The target is a RelE/ParE family toxin, or possibly one domain of it, from a type II toxin-antitoxin system of Gammaproteobacteria.

Target sequence: LKQFDDSFWLLAENPDIGKACDEIRNGYRKFPQGSHVIFYRQIGSQNIEIIRILHKSMDVNPIFGA

The binder is an antibody Fv that starts as: VH: EVQLQQSGTVLARPGASVKMSCEASGYTSTDFEMHWVKQRPGQGLEWIGAIFLEDGVISYIQKFKGKAKLTAVTSTTSVYMELSSLTNEDSAVYYCTLFSFSQFDFYWGQGTLVTVSA VL: EIVLTQSPVTLSVTPGDSVSLSCRASRDIEAFLHWFQQTSHESPRLLIKYAKLRASGIPSRFSGSGSGTDFTLSINSVETEDFGMYFCQQPDDDPQTFGGGTKLEIK

Structure prediction before any mutation:
Amino acid sequence: LKQFDDSFWLLAENPDIGKACDEIRNGYRKFPQGSHVIFYRQIGSQNIEIIRILHKSMDVNPIFGA
Amino acid sequence: EVQLQQSGTVLARPGASVKMSCEASGYTSTDFEMHWVKQRPGQGLEWIGAIFLEDGVISYIQKFKGKAKLTAVTSTTSVYMELSSLTNEDSAVYYCTLFSFSQFDFYWGQGTLVTVSA
Amino acid sequence: EIVLTQSPVTLSVTPGDSVSLSCRASRDIEAFLHWFQQTSHESPRLLIKYAKLRASGIPSRFSGSGSGTDFTLSINSVETEDFGMYFCQQPDDDPQTFGGGTKLEIK
Repeated sequence: LKQFDDSFWLLAENPDIGKACDEIRNGYRKFPQGSHVIFYRQIGSQNIEIIRILHKSMDVNPIFGA
Repeated sequence: EVQLQQSGTVLARPGASVKMSCEASGYTSTDFEMHWVKQRPGQGLEWIGAIFLEDGVISYIQKFKGKAKLTAVTSTTSVYMELSSLTNEDSAVYYCTLFSFSQFDFYWGQGTLVTVSA
Repeated sequence: EIVLTQSPVTLSVTPGDSVSLSCRASRDIEAFLHWFQQTSHESPRLLIKYAKLRASGIPSRFSGSGSGTDFTLSINSVETEDFGMYFCQQPDDDPQTFGGGTKLEIK
């Protein structure tokens, strides 16, 4: 998790640079970090919530299923 | 400070192979991609492929599959690109560039000139 | 593969002019576009990352905007050191690709 600190700060300051993935869950965005993908959402104007960090080979449907 | 040092100029004949190197210093993480980029004289930049050091995953653009081979030494921050079956169209400067996932920046080598002539 | 189309091919300006360079992607890449500068016989350097964020050490006269398929690099008050080639690049999908470049030259 420490290896992602710089990504977390970048996303907190620039929450719109991740790709929208509303098809998974409304308001979710994703951002690549090495071999992983950071899933997050914006909470208010200045905060983000890190939802999950998944390896890019993983199937996201079982993990985020509604 | 991160610095990339590339191997020296290559003069080669058609049909030969060349292996060039790119060594990073001042960067201790394996959380980076090393990209290779071709630039022929007076032309733009052409992405060849990349290797992600942490997991060893390699990607190539289709044009360079079978033409370029990327390798890395796991104990160092050195990566290599071998070009095979050289032709005049391979004469170019080849750059390596490191993308750091901790700094979100690109560090470029000085380029390796490859000249292929009969 | 994603095609990036840069325009104009060449832009002739006088130092002090403000200019805009265009990069259009063949499909939606959201904010996943970088801009590089290559001056003289030097290696490229990163100017703008993720469409709008200046890289470390890049002067504030450089700015980026756009998302999706249409992107712009703006240079406010061009300086003599700014003449050279500008390339956009997408890291959104493999294979990664570069645009064809825009040459910024002195009028």

The site on the target spans helix residues D6, S7 and L10, a loop stretch from N14 to K19, and strand and loop residues from R29 to H36, along with Q3, H55 and K56. Binder residues are marked VH or VL, and numbering runs sequentially along each chain. Every structure and every change in binding here is computed rather than measured.

## VL position 53

The first variant makes VL L53->W in CDR-L2. The starting design cannot be placed reliably on the target, so the leucine's contacts are unknown. Would you call this a gain, a loss or neutral for binding?

It is a predicted loss, and leucine stays. The variant has no reliable placement either, so no contacts explain why the bulkier side chain does worse.

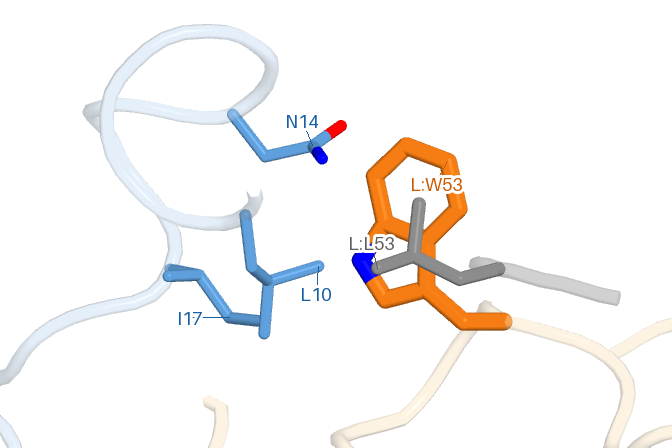
VL L53->W is shown with the old side chain in gray, the new one in orange, and target L10, N14 and I17 in blue. The close-ups each come from a single predicted structure, whose polar contacts are dashed; the description keeps to bonds found in a majority of the models.

## Substitutions in three loops

Next comes VH F52->Q + VH S102->A + VL L53->I, in CDR-H2, CDR-H3 and CDR-L2, again with the old contacts unknown. Might this variant be expected to bind more poorly?

No, predicted binding is similar, and the starting design is kept. The binding geometry remains uncertain. The substitutions seem tolerated together, though their separate effects could cancel.

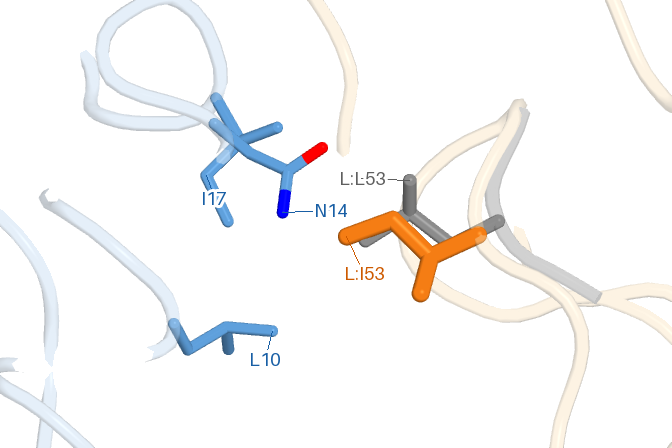
VL L53->I is shown with target L10, N14 and I17.

## VH position 31

VH D31->E lengthens an acidic CDR-H1 side chain that has no established partners. Would the binder bind better or worse afterward?

Neither, according to the prediction, so the substitution is dropped. The glutamate only grazes target Q3, Q33 and G34, probably too lightly for its extra reach to matter.

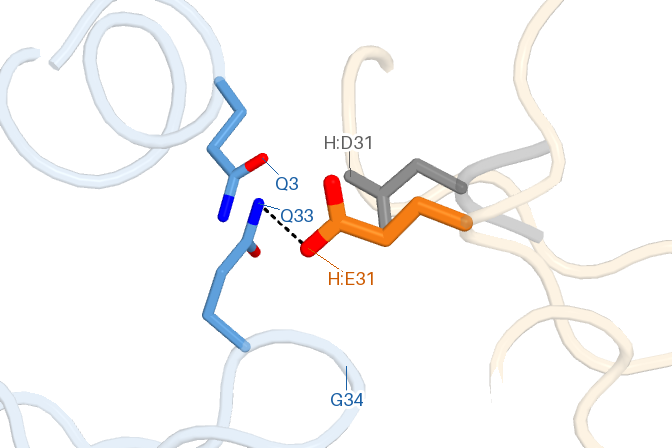
VH D31->E is shown with target Q3, Q33 and G34.

## VL position 50

VL Y50->T replaces a CDR-L2 aromatic ring, whose contacts are still unresolved, with a small branched side chain. In the model, does this tighten or loosen the complex?

It loosens the modelled complex, and tyrosine stays. The variant has no dependable contacts to inspect. Both residues carry a hydroxyl, which suggests that the ring's surface or reach is what threonine lacks.

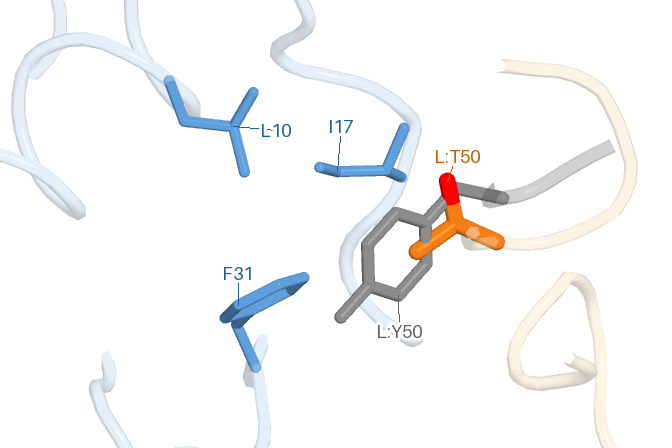
VL Y50->T is shown with target L10, I17 and F31.

## VL position 30

VL E30->S exchanges a CDR-L1 glutamate, its partners also unknown, for a short, neutral residue. Can you tell whether this leaves binding better or worse than in the best design so far?

Predicted binding is better, and this variant becomes the best design so far. The complex now takes a definite arrangement, with the serine against target K19. A glutamate might seem the natural partner for lysine, but the same target loop carries D16. Serine may fit more closely while avoiding repulsion from that acid.

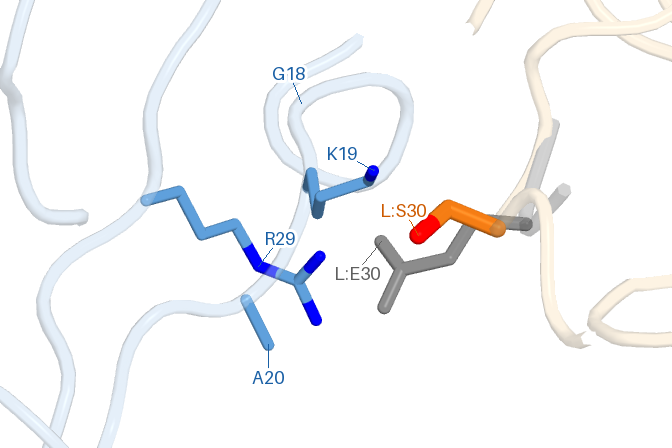
VL E30->S is shown with target G18, K19, A20 and R29.

## VH position 52

VH F52->Y adds a hydroxyl to a CDR-H2 ring that rests on target G34. Is that a gain, a loss or neutral?

It is neutral in the prediction and is not kept. Tyrosine rests on the same glycine, while new hydrogen bonds join VH E54 to target Q3 and VH D55 to target H55. Such bonds may bring little net benefit, because polar groups give up bonds to water to form them.

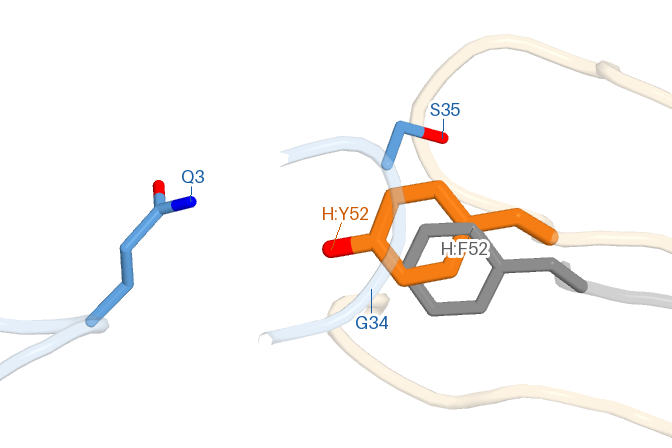
VH F52->Y is shown with target Q3, G34 and S35.

## VH position 29

VH S29->F puts a large hydrophobic ring in CDR-H1, where the serine makes no lasting contact with the target. Should we expect poorer binding?

No, computed binding is about the same, and the best design so far stands. Phenylalanine also makes no lasting contact, which probably explains why so large a change in chemistry has so little effect.

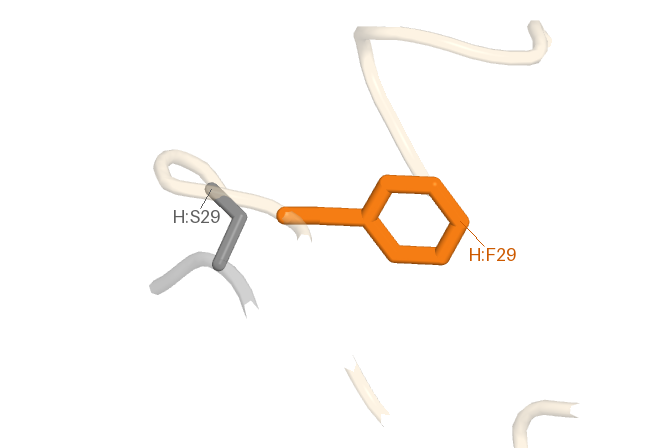
VH S29->F is shown with no target residue close enough to be drawn.

## VH position 104

VH F104->L alters a CDR-H3 residue that lies against target D6, S7, L10 and F31. Would the binder do better or worse with leucine?

Worse, the prediction says, so phenylalanine stays. The variant can no longer be positioned with confidence. Hydrophobicity alone seems insufficient here, and a broad, flat ring may cover the target's helical surface in a way that leucine cannot.

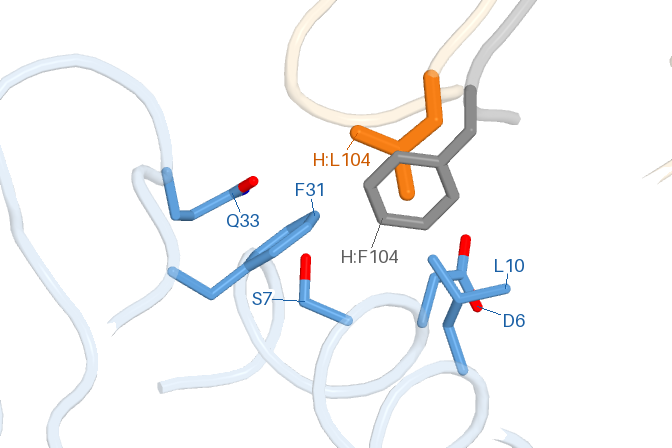
VH F104->L is shown with target D6, S7, L10, F31 and Q33.

## VH position 29 and both positions 52

Now consider VH S29->F + VH F52->Y + VL K52->Y. Beforehand, VH S29 has no stable target partner, VH F52 touches target G34, and VL K52 in CDR-L2 forms a salt bridge with target D16. Does the combination tighten or loosen the modelled complex?

It tightens the modelled complex, and all three substitutions are carried forward. VL Y52 hydrogen bonds to target D16, VH Y52 stays on target G34, and VH F29 still has no stable partner. VH E33 now meets target G34 and bonds to its backbone, while VH F101 loses touch with that glycine. VH E54 gains a hydrogen bond to target Q3.

Each VH substitution is neutral alone, which makes VL K52->Y a tempting explanation. It is not tested alone, however, so the benefit may depend on the combination.

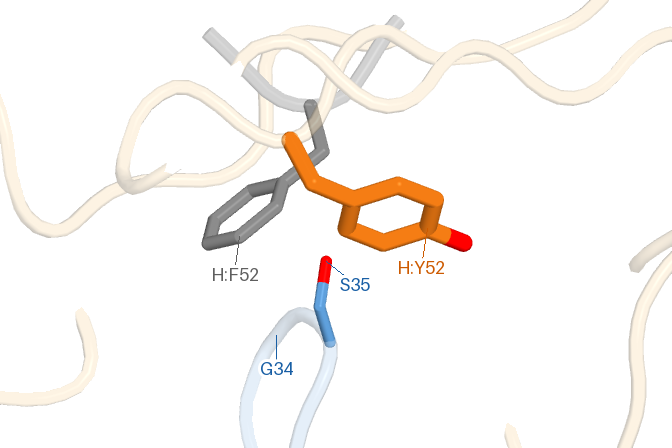
VH F52->Y is shown with target G34 and S35.

## VH position 54 with VL positions 32 and 50

This variant makes VH E54->Y + VL F32->D + VL Y50->I. VH E54 hydrogen bonds to target Q3, H36 and the backbone of S35. VL F32 contacts target I17, G18, K19, F31 and P32, while VL Y50 lies against target L10, I17 and F31. Is binding left better or worse than in the best design so far?

It is predicted to be far worse, and nothing is kept. No trustworthy arrangement emerges. The variant plausibly disrupts a polar network and puts a charge against a hydrophobic patch, but the blame cannot be assigned to any one substitution.

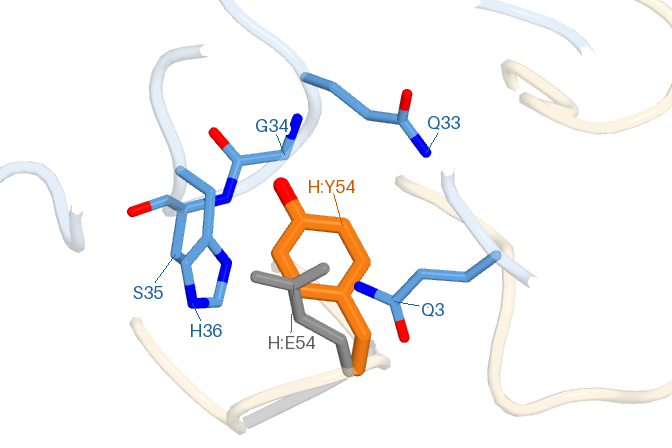
VH E54->Y is shown with target Q3, Q33, G34, S35 and H36, with the variant laid onto the earlier design's pose.

## VL position 31

VL A31->E changes a CDR-L1 alanine that touches target I17. Would you label this a gain, a loss or neutral?

It is a computed loss, so alanine stays. The variant's placement is uncertain, but a long, charged side chain is probably a poor neighbor for isoleucine, especially with acidic target D16 next along the loop.

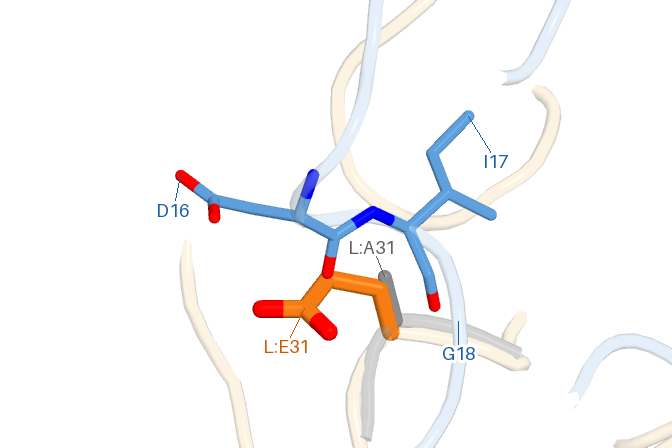
VL A31->E is shown with target D16, I17 and G18.

## VL position 50 again

VL Y50->D puts aspartate in place of the ring that contacts target L10, I17 and F31. Might this variant bind more poorly?

Yes, far poorer binding is expected, and tyrosine is retained. The model finds no convincing fit. Those three target residues form a nonpolar patch, where burying a carboxylate should be costly. Threonine, aspartate and, in a combination, isoleucine all accompany losses here, consistent with a preference for an aromatic ring.

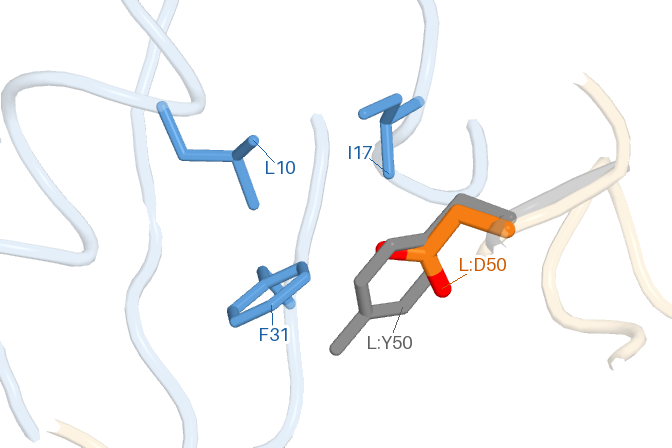
VL Y50->D is shown with target L10, I17 and F31, with the variant laid onto the earlier design's pose.

## VL position 32

VL F32->L replaces the CDR-L1 ring that touches target I17, G18, K19, F31 and P32. Would the binder bind better or worse with leucine here?

Far better, by the prediction, and this becomes the best design so far. Leucine keeps only the contacts with target F31 and P32. Across the interface, VH Y52 and VH V57 now meet target S35, and VH E54 gains a further hydrogen bond to it.

The ring may have crowded the target loop at I17 to K19, so that trimming it lets the whole Fv settle. A residue that touches more of the target does not necessarily fit it better.

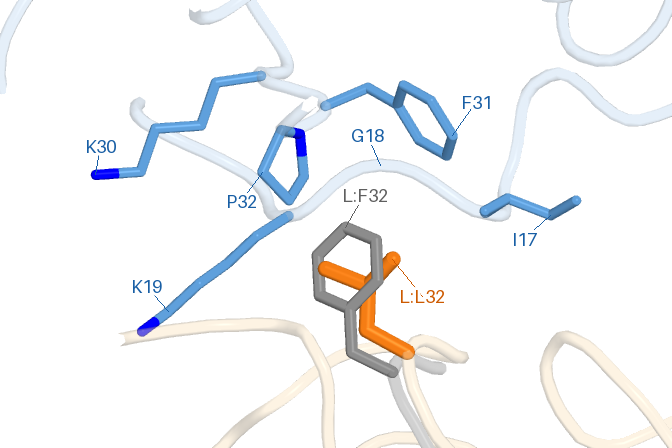
VL F32->L is shown with target I17, G18, K19, K30, F31 and P32.

## VH position 104 with VL positions 28 and 94

Take VH F104->K + VL D28->Q + VL D94->E. VH F104 currently lies against target D6, S7 and L10, VL D28 bonds through its backbone to target K19, and VL D94 in CDR-L3 just brushes target K56. Does the computed complex become tighter or looser?

The computed complex loosens, and the variant is set aside. VH K104 touches target S7 and hydrogen bonds to S7 and Q33, VL Q28 keeps the backbone bond, and VL E94 forms a salt bridge with target K56. VH F101 trades its contact with target F31 for one with G34, and VL L53 leaves target N14.

The new polar links apparently fail to repay the lost packing, including that on target L10. This agrees with the result of VH F104->L, although the lysine's own effect is not isolated.

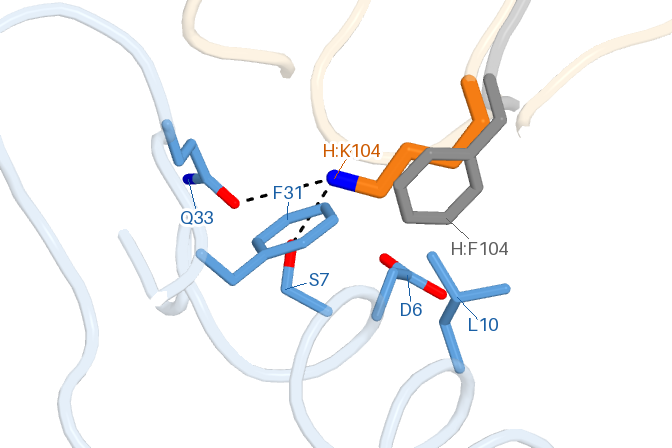
VH F104->K is shown with target D6, S7, L10, F31 and Q33.

## VL position 32 again

VL L32->G removes the side chain that contacts target F31 and P32. Does going smaller again leave binding better or worse than in the best design so far?

Predicted binding is far worse, so leucine stays. Glycine holds no stable contact with the target. VH E33 loses its hold on target G34, and VH E54 loses a hydrogen bond to target S35. New contacts from VH F101 to target G34 and VL Y52 to target I17 evidently do not compensate. The position seems to need a medium-sized hydrophobic group, and glycine may also make the loop too flexible.

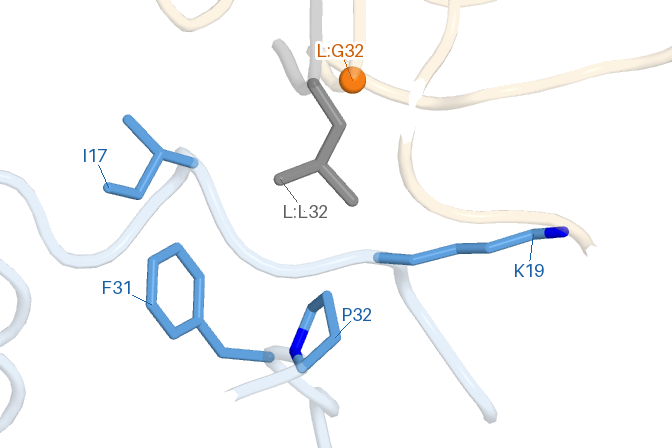
VL L32->G is shown with target I17, K19, F31 and P32.

## VH position 52 again

VH Y52->Q swaps the ring resting on target G34 and S35 for a flexible amide. Is this a gain, a loss or neutral?

It is predicted to be neutral, and tyrosine is kept. Glutamine touches the same two residues. VH E33 loses its contacts with target G34 and VH E54 loses a bond to target S35, while VH F101 gains contact with target G34. Phenylalanine, tyrosine and glutamine all seem able to cover this loop, so a ring appears optional.

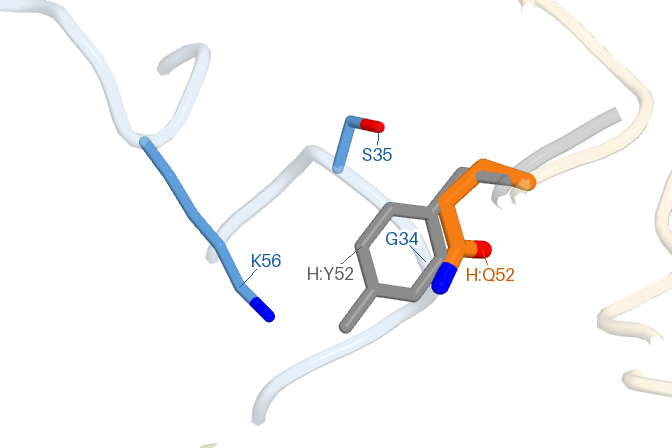
VH Y52->Q is shown with target G34, S35 and K56.

## What this target wants

The best design overall carries VH S29->F + VH F52->Y + VL E30->S + VL F32->L + VL K52->Y. It is predicted to bind far better than the start, with moderate confidence in the modelled interface.

Its sequence is: VH: EVQLQQSGTVLARPGASVKMSCEASGYTFTDFEMHWVKQRPGQGLEWIGAIYLEDGVISYIQKFKGKAKLTAVTSTTSVYMELSSLTNEDSAVYYCTLFSFSQFDFYWGQGTLVTVSA VL: EIVLTQSPVTLSVTPGDSVSLSCRASRDISALLHWFQQTSHESPRLLIKYAYLRASGIPSRFSGSGSGTDFTLSINSVETEDFGMYFCQQPDDDPQTFGGGTKLEIK

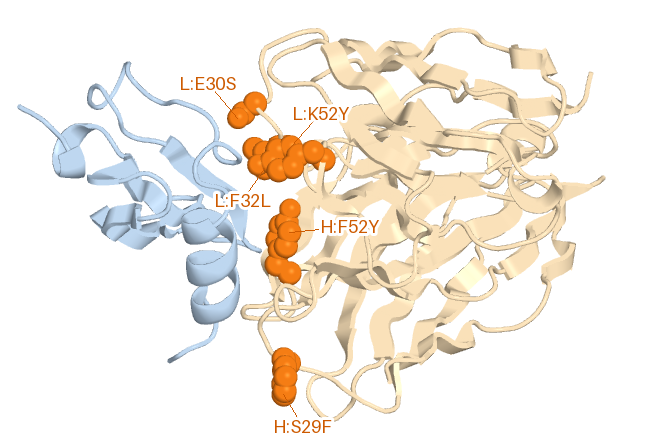
The whole final complex is shown with the target in pale blue, the binder in pale orange, and the side chains that differ from the start as orange spheres.

The predictions favor hydrophobic side chains of well-matched size over target L10, I17, F31 and P32. That means aromatic rings at VH 104 and VL 50, alanine at VL 31 and leucine at VL 32. VH F101 adds packing against target F31 and Q33.

Around that patch, they favor close polar contacts. The small VL S30 hydrogen bonds to the backbone of target D16, I17 and G18. VL Y52 bonds to target D16 and joins VL L53 against target N14, while VL D92 forms a salt bridge with target K19. VH E33 bonds to the backbone of target G34, VH E54 to target Q3, S35 and H36, and VH D55 to target S35 and H55, though none of these binder acids is tested alone. VH 29, 31 and 52 tolerate the alternatives tried.

The predictions argue against acids at VL 30, 31 and 50, tryptophan at VL 53, and giving up the ring at VH 104 or VL 50. At VL 32 they disfavor both the bulk of phenylalanine and the gap left by glycine.